Side-chain swaps in a minibinder for glucosamine-6-phosphate deaminase

The target was glucosamine-6-phosphate deaminase from Mycoplasmatota, possibly a single domain of it: MIKKNIKVFDTATEANEFLLNLVTNKIKHKLVKNLGLPTGSTPIEFYKLFANKINTEKIDVSQITTFNLDEYYRLDPKDEQSYHFFMFKHLFSKVKFKANNFPKSGKYDSQIKQAGGLDLLILGVGNNGHIAFNEPGSLKSSQTRIIDLSPETIQANSRFFKSINEVPKKAITMGIDTIFKAKQIVVLAFGPAKKKALEQFMQSTKFDPQLPISALLNHPNTIILTDQKL

The starting design was a minibinder of 79 residues: DEDEELTEEELEENKGYLKFFEEAYKILEKRAKKKNTEEKQYAIFILQVYIDSIEDEIYMDKDSRKKFKKEIKRFIKEN

Predicted structure:
């Protein structure tokens, strides 16, 4: 019997407060040296709470190394649409970790392994069940790699750039295997658009390449935090 | 995979950029300890990105490194 650890909260804020207490407690007990971090709209509130608590309680994060899930391929890190800029804006300008890493072609998984592996990895999930940029069809064995963005993603992103020719066509992403090797995984899934992917995950009994989050069914230490009634 | 191995000439050029960025990093970090600003913290953050990616063309092609070197020289002069 596969054990699915899903916690349902009345609000996203309550879920983020639970995550905040989980993460900061592990940091205070020195259980986190390598922390995997997401971007996008989902983690913004958590980052506000996290930076504030670190600073007001003077929690020592100077020995923690961070590893982001993904980044657009060859996008200038100073570009406001880059995940480098996102992380500086929302977290790294406010708190100083030992080091902050972003995916590198061919080197990231070995860098993570040499650091001792990810102690805690925080993820979002896409409406279609993707994790990081591992879209439906991704292999469970996939490693950190460069991927082509779908035409739909490129079109959706075009609103943030001056022309479609400036829209990134590729990204580099942690693989599903990379994600699975984290010692603890916390998935954030907020808002009604996430409900279908969560329901599909609840019905799953084995990895389904068409639902990348289903790779986590057999992960020994995953928790999903949501505001959606299932 | 679009990554390519670097030539010997490219490796030497990268050593020059690496040395410059590491020196700039040390200068700005020292100044930030005395009088920190968000602009210094951002420059330090971006310098670390260039240092970490010196042998990787994902973010840091030759034109990008040349442009950033010029920008950081100006920033150090003004800050």
């Amino acid at each position: 019997m596969i054990k699915k650890n899903i916690k349902v909260f009345d609000t996203a804020t309550e879920a983020n407060e639970f995550l905040l207490n989980l993460v900061t407690n592990k940091i205070k007990h020195k259980l986190v040296k390598n922390l995997g971090l997401p971007t996008g709209s989902t983690p913004i509130e958590f980052y506000k709470l996290f930076a504030n608590k670190i600073n007001t309680e003077k929690i020592d994060v100077s020995q923690i190394t961070t590893f982001n899930l993904d980044e657009y391929y060859r996008l200038d890190p100073k570009d406001e649409q880059s995940y480098h800029f996102f992380m500086f804006k929302h977290l790294f300008s406010k708190v100083k970790f030992k080091a902050n890493n972003f995916p590198k072609s061919g080197k990231y998984d070995s860098q993570i392994k040499q650091a001792g592996g990810l102690d805690l990895l925080i993820l979002g999930v896409g409406n279609n069940g993707h994790i990081a940029f591992n879209e439906p069809g991704s292999l469970k064995s996939s490693q950190t790699r460069i991927i082509d963005l779908s035409p739909e993603t490129i079109q959706a992103n075009s609103r943030f750039f001056k022309s479609i020719n400036e829209v990134p066509k590729k990204a580099i992403t942690m693989g599903i295997d990379t994600i699975f090797k984290a010692k603890q995984i916390v998935v954030l899934a907020f808002g009604p658009a996430k409900k279908k992917a969560l329901e599909q995950f609840m019905q799953s009994t084995k990895f389904d390449p068409q639902l990348p989050i289903s790779a986590l069914l057999n992960h020994p230490n995953t928790i999903i935090l949501t505001d959606q009634k299932l | 995979d679009e990554d390519e191995e670097l030539t010997e000439e490219e490796l030497e050029e990268n050593k020059g950029y690496l040395k410059f960025f590491e020196e700039a990093y040390k200068i700005l970090e020292k100044r930030a300890k005395k009088k920190n600003t968000e602009e210094k913290q951002y420059a330090i953050f971006i310098l670390q990105v260039y240092i970490d990616s010196i042998e990787d063309e994902i973010y840091m092609d030759k034109d990008s490194r040349k442009k950033f070197k010029k920008e950081i020289k100006r920033f150090i002069k003004e800050n």

Every structure and effect on binding described here was computed rather than measured, and should be read as a presumably sensible estimate.

The first candidate combined two swaps in the binder, E to R at position 38 in helix 2 and E to R at position 71 in helix 3. E38 had rested against target F88, and E71 had formed a salt bridge with target K78. The modelled interface deteriorated sharply, and the starting design was retained. The variant could not be placed on the target with confidence. Repulsion between R71 and target K78 was a plausible cause, although neither swap was tested alone.

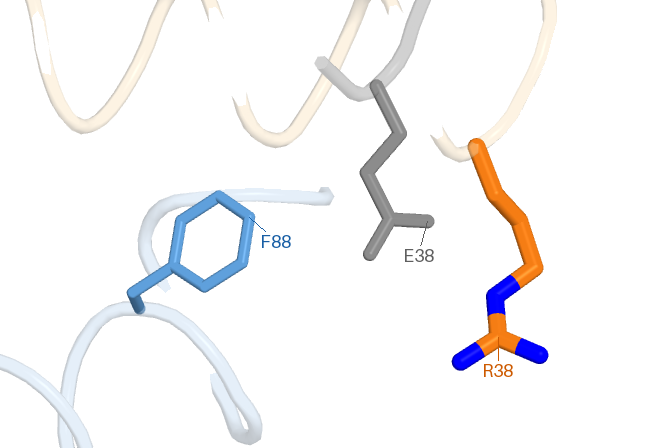
E to R at binder position 38 beside target F88, with the old side chain in gray, the new one in orange and the target in blue. Throughout, dashed lines are the polar contacts of just the one model drawn; the text goes by what most predictions agree on, which may be fewer bonds.

The next candidate changed E to R at position 55 in helix 2, where the glutamate had only grazed target K107. This was predicted to strengthen binding, and R55 was carried forward. The arginine itself found no lasting partner, but the binder's loop contacts changed. E2 met target Y73 and made a backbone hydrogen bond with target R74, Y59 moved from target H84 to R74, and E57 and I58 lost their contacts with target R74 and Y73, respectively. Any benefit was probably indirect.

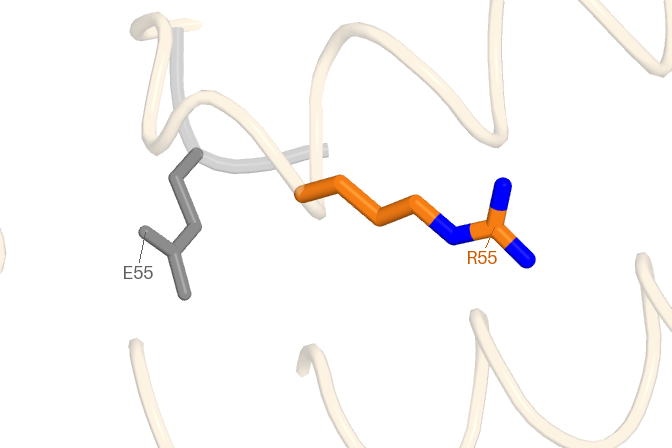
E to R at binder position 55, with the old binder laid onto the new pose and no target residue near enough to draw.

In helix 1, E to W at position 29 replaced a glutamate that lay just within reach of target K96. The modelled interface deteriorated relative to the best design so far, so E29 stayed. The tryptophan leaned on K96 and the binder shifted, gaining contacts with target S93, F85 and P77, while E2 left target Y73 and R74, and E38 left target F88. Accommodating the bulky ring may have drawn the binder into a less favorable position.

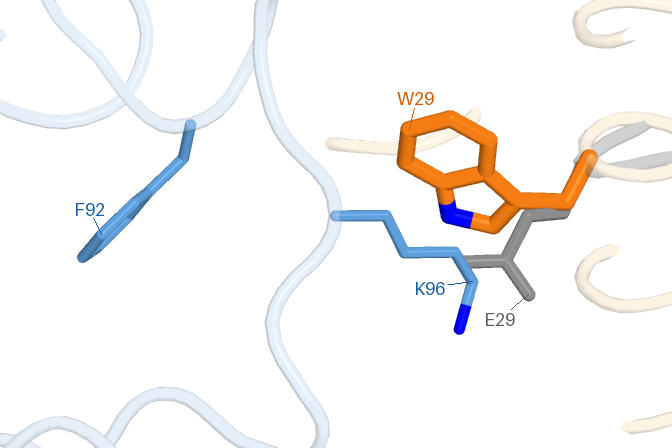
E to W at binder position 29 near target F92 and K96, with the old binder laid onto the new pose.

Another candidate carried E to Q at position 38, removing the charge from a side chain that lay against target F88. Predicted binding was essentially unchanged, and the swap was not adopted. Glutamine kept the contact with F88, suggesting that the negative charge mattered little there. The salt bridge from binder E71 to target K78 disappeared without evident cost.

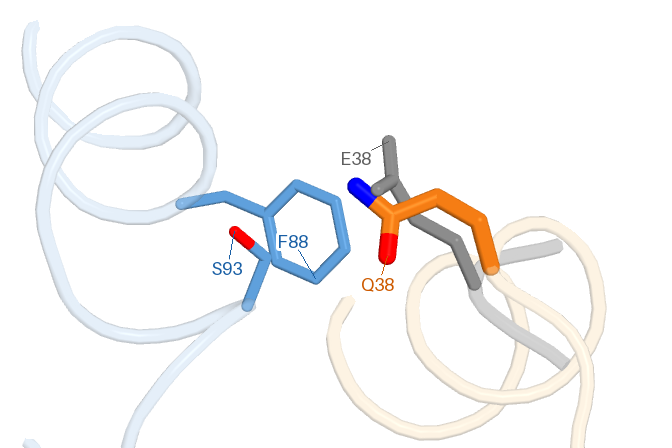
E to Q at binder position 38, with target F88 and S93.

The swap of F to K at position 45 altered a helix 2 residue that had nestled among target H84, F88, F92 and F102. It was expected to hurt binding severely and was discarded. No reliable arrangement of the complex emerged. The likely reason was that lysine removed a broad nonpolar surface and brought a charge into an aromatic pocket, where it would be poorly solvated.

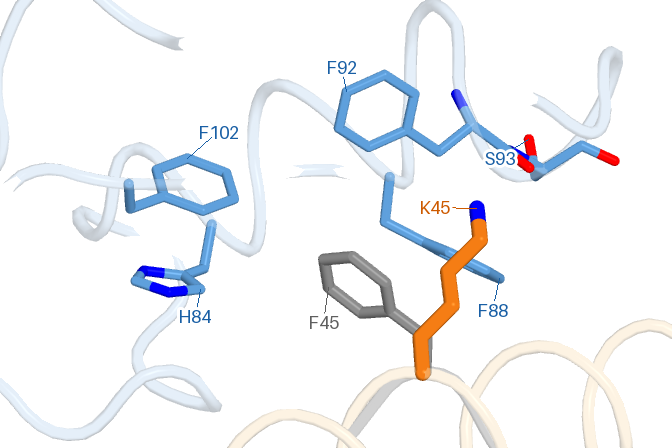
F to K at binder position 45 among target H84, F88, F92, S93 and F102, with the variant laid onto the earlier design's pose.

F to Q at position 45 was then paired with F to D at position 68. F45 had occupied the same aromatic pocket, while F68, in helix 3, had lain along target K78. Together the swaps were predicted to weaken binding greatly, and both phenylalanines were kept. The binder's placement was again uncertain. Exchanging rings for polar groups probably stripped away needed hydrophobic contact, but the loss could not be apportioned between the sites.

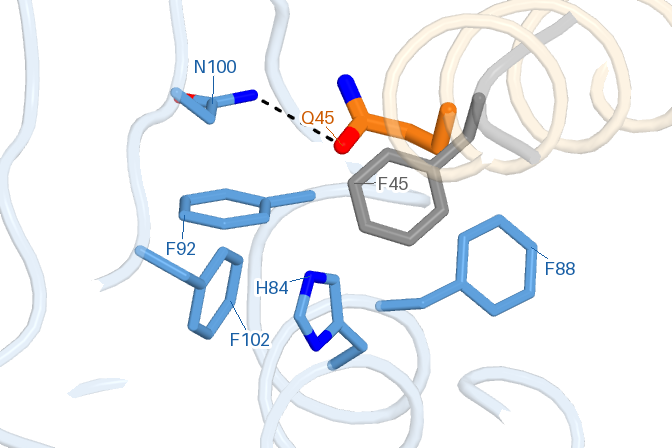
F to Q at binder position 45, with target H84, F88, F92, N100 and F102.

The following candidate made two swaps in helix 2, E to I at position 38 and S to D at position 53. E38 had touched target F88, whereas S53 had no regular partner. The modelled interface improved, making this the best design so far. I38 stayed against F88 and D53 formed a salt bridge with target K104, although binder E2 lost target Y73 and R74, and binder E71 lost target K78. Either the new charge pair or a more hydrophobic neighbor for F88 could have been responsible.

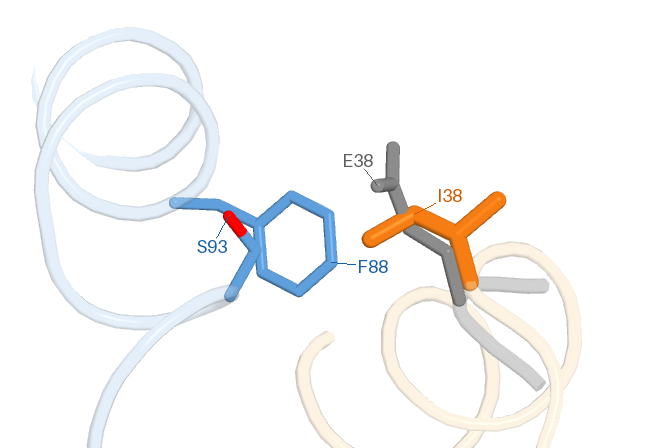
E to I at binder position 38, with target F88 and S93.

F to V at position 68 shortened the side chain that had lain along target K78. The swap was predicted to weaken binding and was set aside. Valine only brushed target D76 and K78. Hydrogen bonds appeared from binder Y42 to the backbone of target K78 and from binder Y50 to target D76, and the binder's E71 salt bridge returned, but these did not compensate. A large ring probably covered the nonpolar stem of the lysine better than valine could.

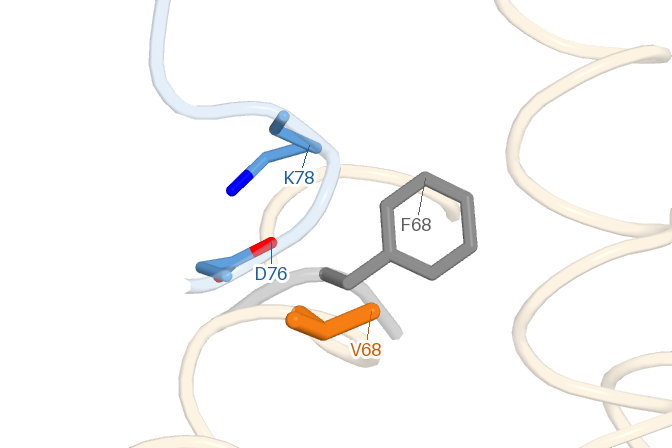
F to V at binder position 68, with target D76 and K78.

Also in helix 3, R to L at position 65 replaced a residue with no persistent contact to the target. The modelled interface neither improved nor deteriorated, and R65 remained. Leucine was equally unengaged, consistent with a position outside the binding surface.

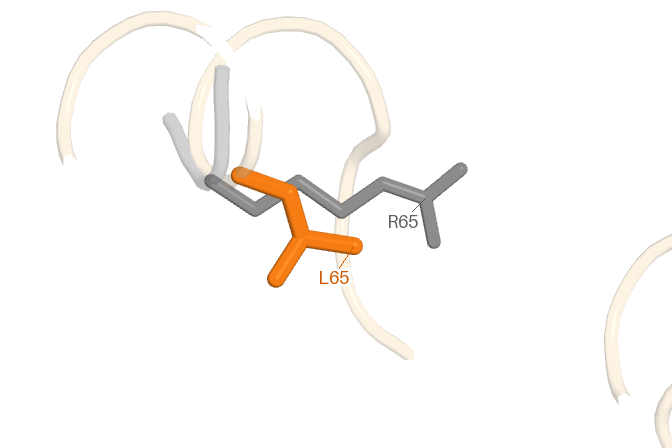
R to L at binder position 65, with no target residue near enough to draw.

The next candidate introduced Y to I at position 50 in helix 2, where the tyrosine had rested on target P77. A large loss of binding was predicted, and the swap was rejected. Isoleucine made no stable contact with the target, and the neighboring V49 also lost P77, although binder E71 regained its salt bridge with target K78. Aromatic rings pair well with proline, and the shorter, branched side chain may have been unable to hold the helix against this target loop.

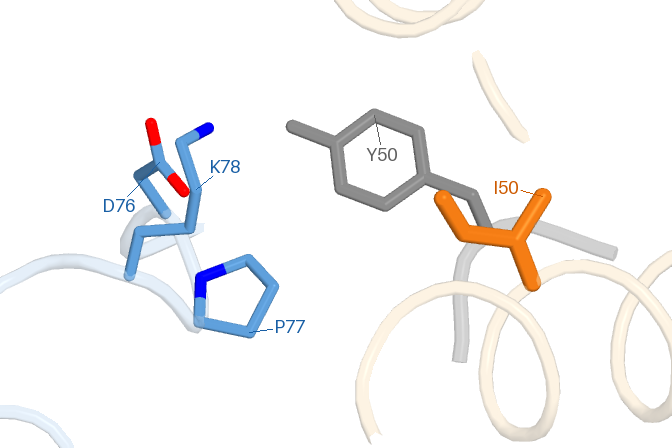
Y to I at binder position 50, with target D76, P77 and K78.

Y to W at position 42 in helix 2 was tested with I to R at position 58 in the following loop. Y42 had contacted target F85 and F88, and I58 had lain against target K104. The combination was expected to hurt, so neither swap was retained. W42 kept the aromatic contacts and added target K78, while R58 stayed beside K104 and brought like charges together. That repulsion offered a reasonable explanation, though a cost from the larger ring could not be excluded.

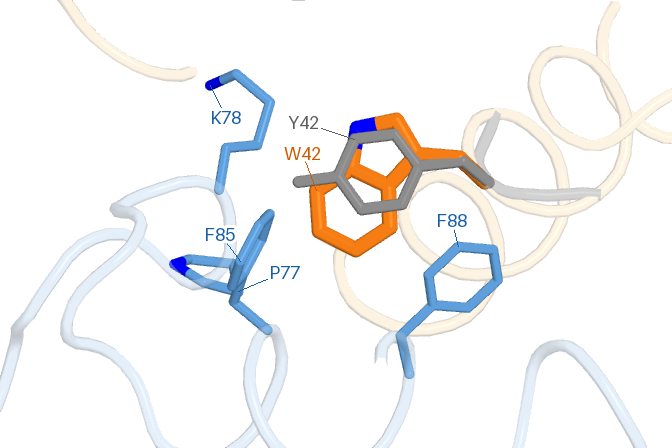
Y to W at binder position 42, with target P77, K78, F85 and F88.

Another candidate combined the reversion of I to E at position 38 with Y to F at position 42. Both old residues had touched target F88, and Y42 had also touched target F85. Predicted binding stayed about level, leaving the best design so far in place. E38 still met F88, and F42 kept both aromatic partners while reaching target K78. Unless the effects cancelled, neither the isoleucine nor the tyrosine hydroxyl was essential, which pointed tentatively to D53 as the source of the earlier gain.

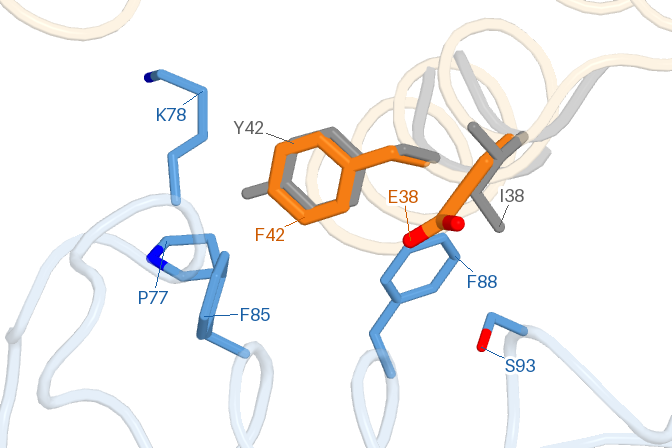
Y to F at binder position 42 and I to E at position 38, with target P77, K78, F85, F88 and S93.

F to Y at position 45 was next combined with S to R at position 64 in helix 3. F45 had sat among target H84, F88 and F92, and S64 had made only glancing contact with target D76. The pair was predicted to strengthen binding, and both swaps were carried forward. Y45 preserved the ring contacts and added a hydrogen bond to the backbone of H84. R64 lay against D76 in a salt bridge and hydrogen bonded to the backbone of target R74, while binder E71 again paired with target K78. Each swap added polar bonds without sacrificing packing, so either or both may have contributed.

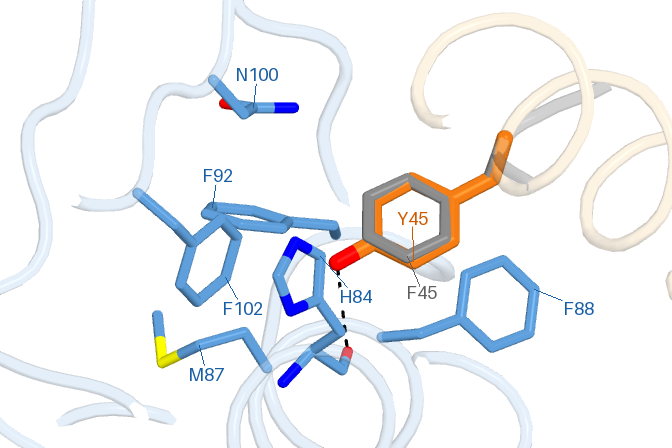
F to Y at binder position 45, with target H84, M87, F88, F92, N100 and F102.

From that design came a candidate with Y to K at position 42 and R to V at position 64. Y42 had lain against target F85 and F88, and R64 had engaged target R74 and D76. The modelled interface deteriorated, and the swaps were dropped. K42 still touched both phenylalanines and V64 still touched D76, but the arginine's polar bonds were gone, as was the binder's E71 salt bridge. New contacts from binder E4 to target R74 and from binder Y50 to target D76 and P77 did not offset this. The lost bonds, a charge beside aromatic rings, or both could have explained the decline.

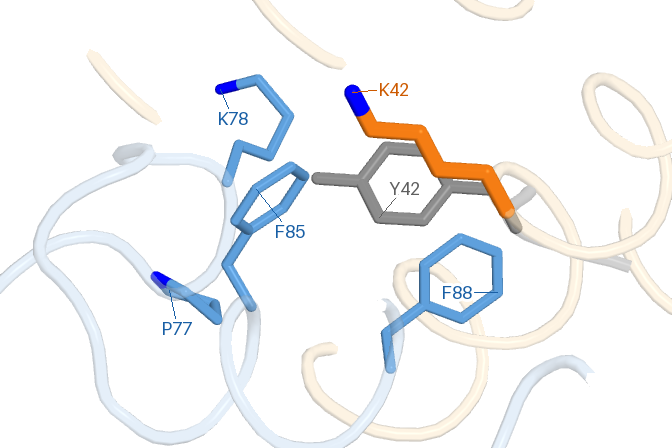
Y to K at binder position 42, with target P77, K78, F85 and F88.

Y to F at position 50 removed the hydroxyl from a residue that, in the best design so far, only skimmed target D76 and P77. The swap was expected neither to help nor to hurt, and Y50 was kept. Phenylalanine settled on P77, while binder D53 lost some contact with target K104. Set beside the isoleucine result, this suggested that the ring mattered more than the hydroxyl.

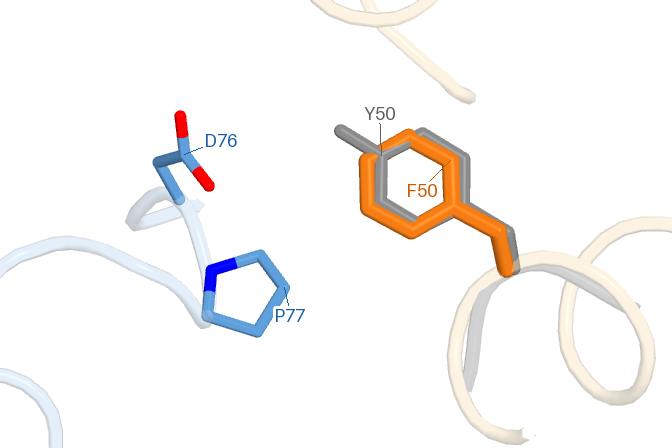
Y to F at binder position 50, with target D76 and P77.

Y to F at position 42 was also tried alongside F to W at position 68. Y42 had contacted target F85 and F88, and F68 had covered target K78. There was little change in predicted binding, and neither swap was taken up. Both new rings touched K78, and F42 retained its aromatic neighbors. Elsewhere, binder Y50 closed onto target P77 and binder E29 lost its salt bridge with target K96. Both positions appeared to tolerate these alternative rings.

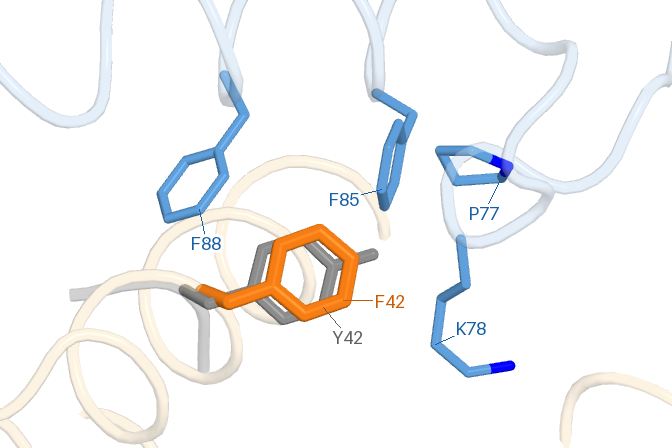
Y to F at binder position 42, with target P77, K78, F85 and F88.

The best design overall was therefore the candidate that introduced Y45 and R64, having inherited I38, D53 and R55. Its interface was modelled with confidence, and it was predicted to bind far better than the starting design. Its sequence was: DEDEELTEEELEENKGYLKFFEEAYKILEKRAKKKNTIEKQYAIYILQVYIDDIRDEIYMDKDRRKKFKKEIKRFIKEN

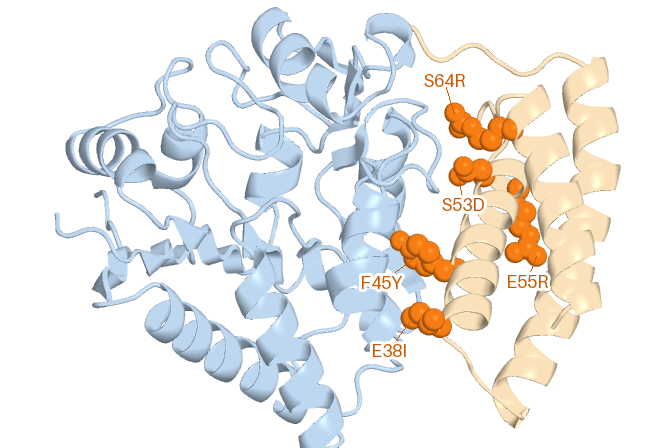
The whole final complex, with the target in pale blue, the binder in pale orange and the side chains that differ from the start as orange spheres.

Taken together, the predictions favored a binder that presented aromatic side chains from helices 2 and 3. Position 45 called for a ring among target H84, F88 and F92, with tyrosine also able to bond to the backbone. Tyrosine or phenylalanine suited position 42 against target F85 and F88, and position 50 near target P77, while phenylalanine or tryptophan suited position 68 along target K78. Binder Q41, I46 and V49 filled out this surface but were never varied, and position 38 accepted glutamate, glutamine or isoleucine.

Around that core, the predictions favored complementary charges, notably aspartate at binder position 53 facing target K104 and arginine at position 64 facing target D76, although each arrived with another swap. Arginine at position 55 was preferred for reasons its contacts did not explain. The changes to avoid were replacing the ring at position 45, 50 or 68 with a nonaromatic side chain and placing tryptophan at position 29. On the weaker evidence of paired swaps, the predictions also disfavored lysine at position 42 and positive charges facing target K78 or K104.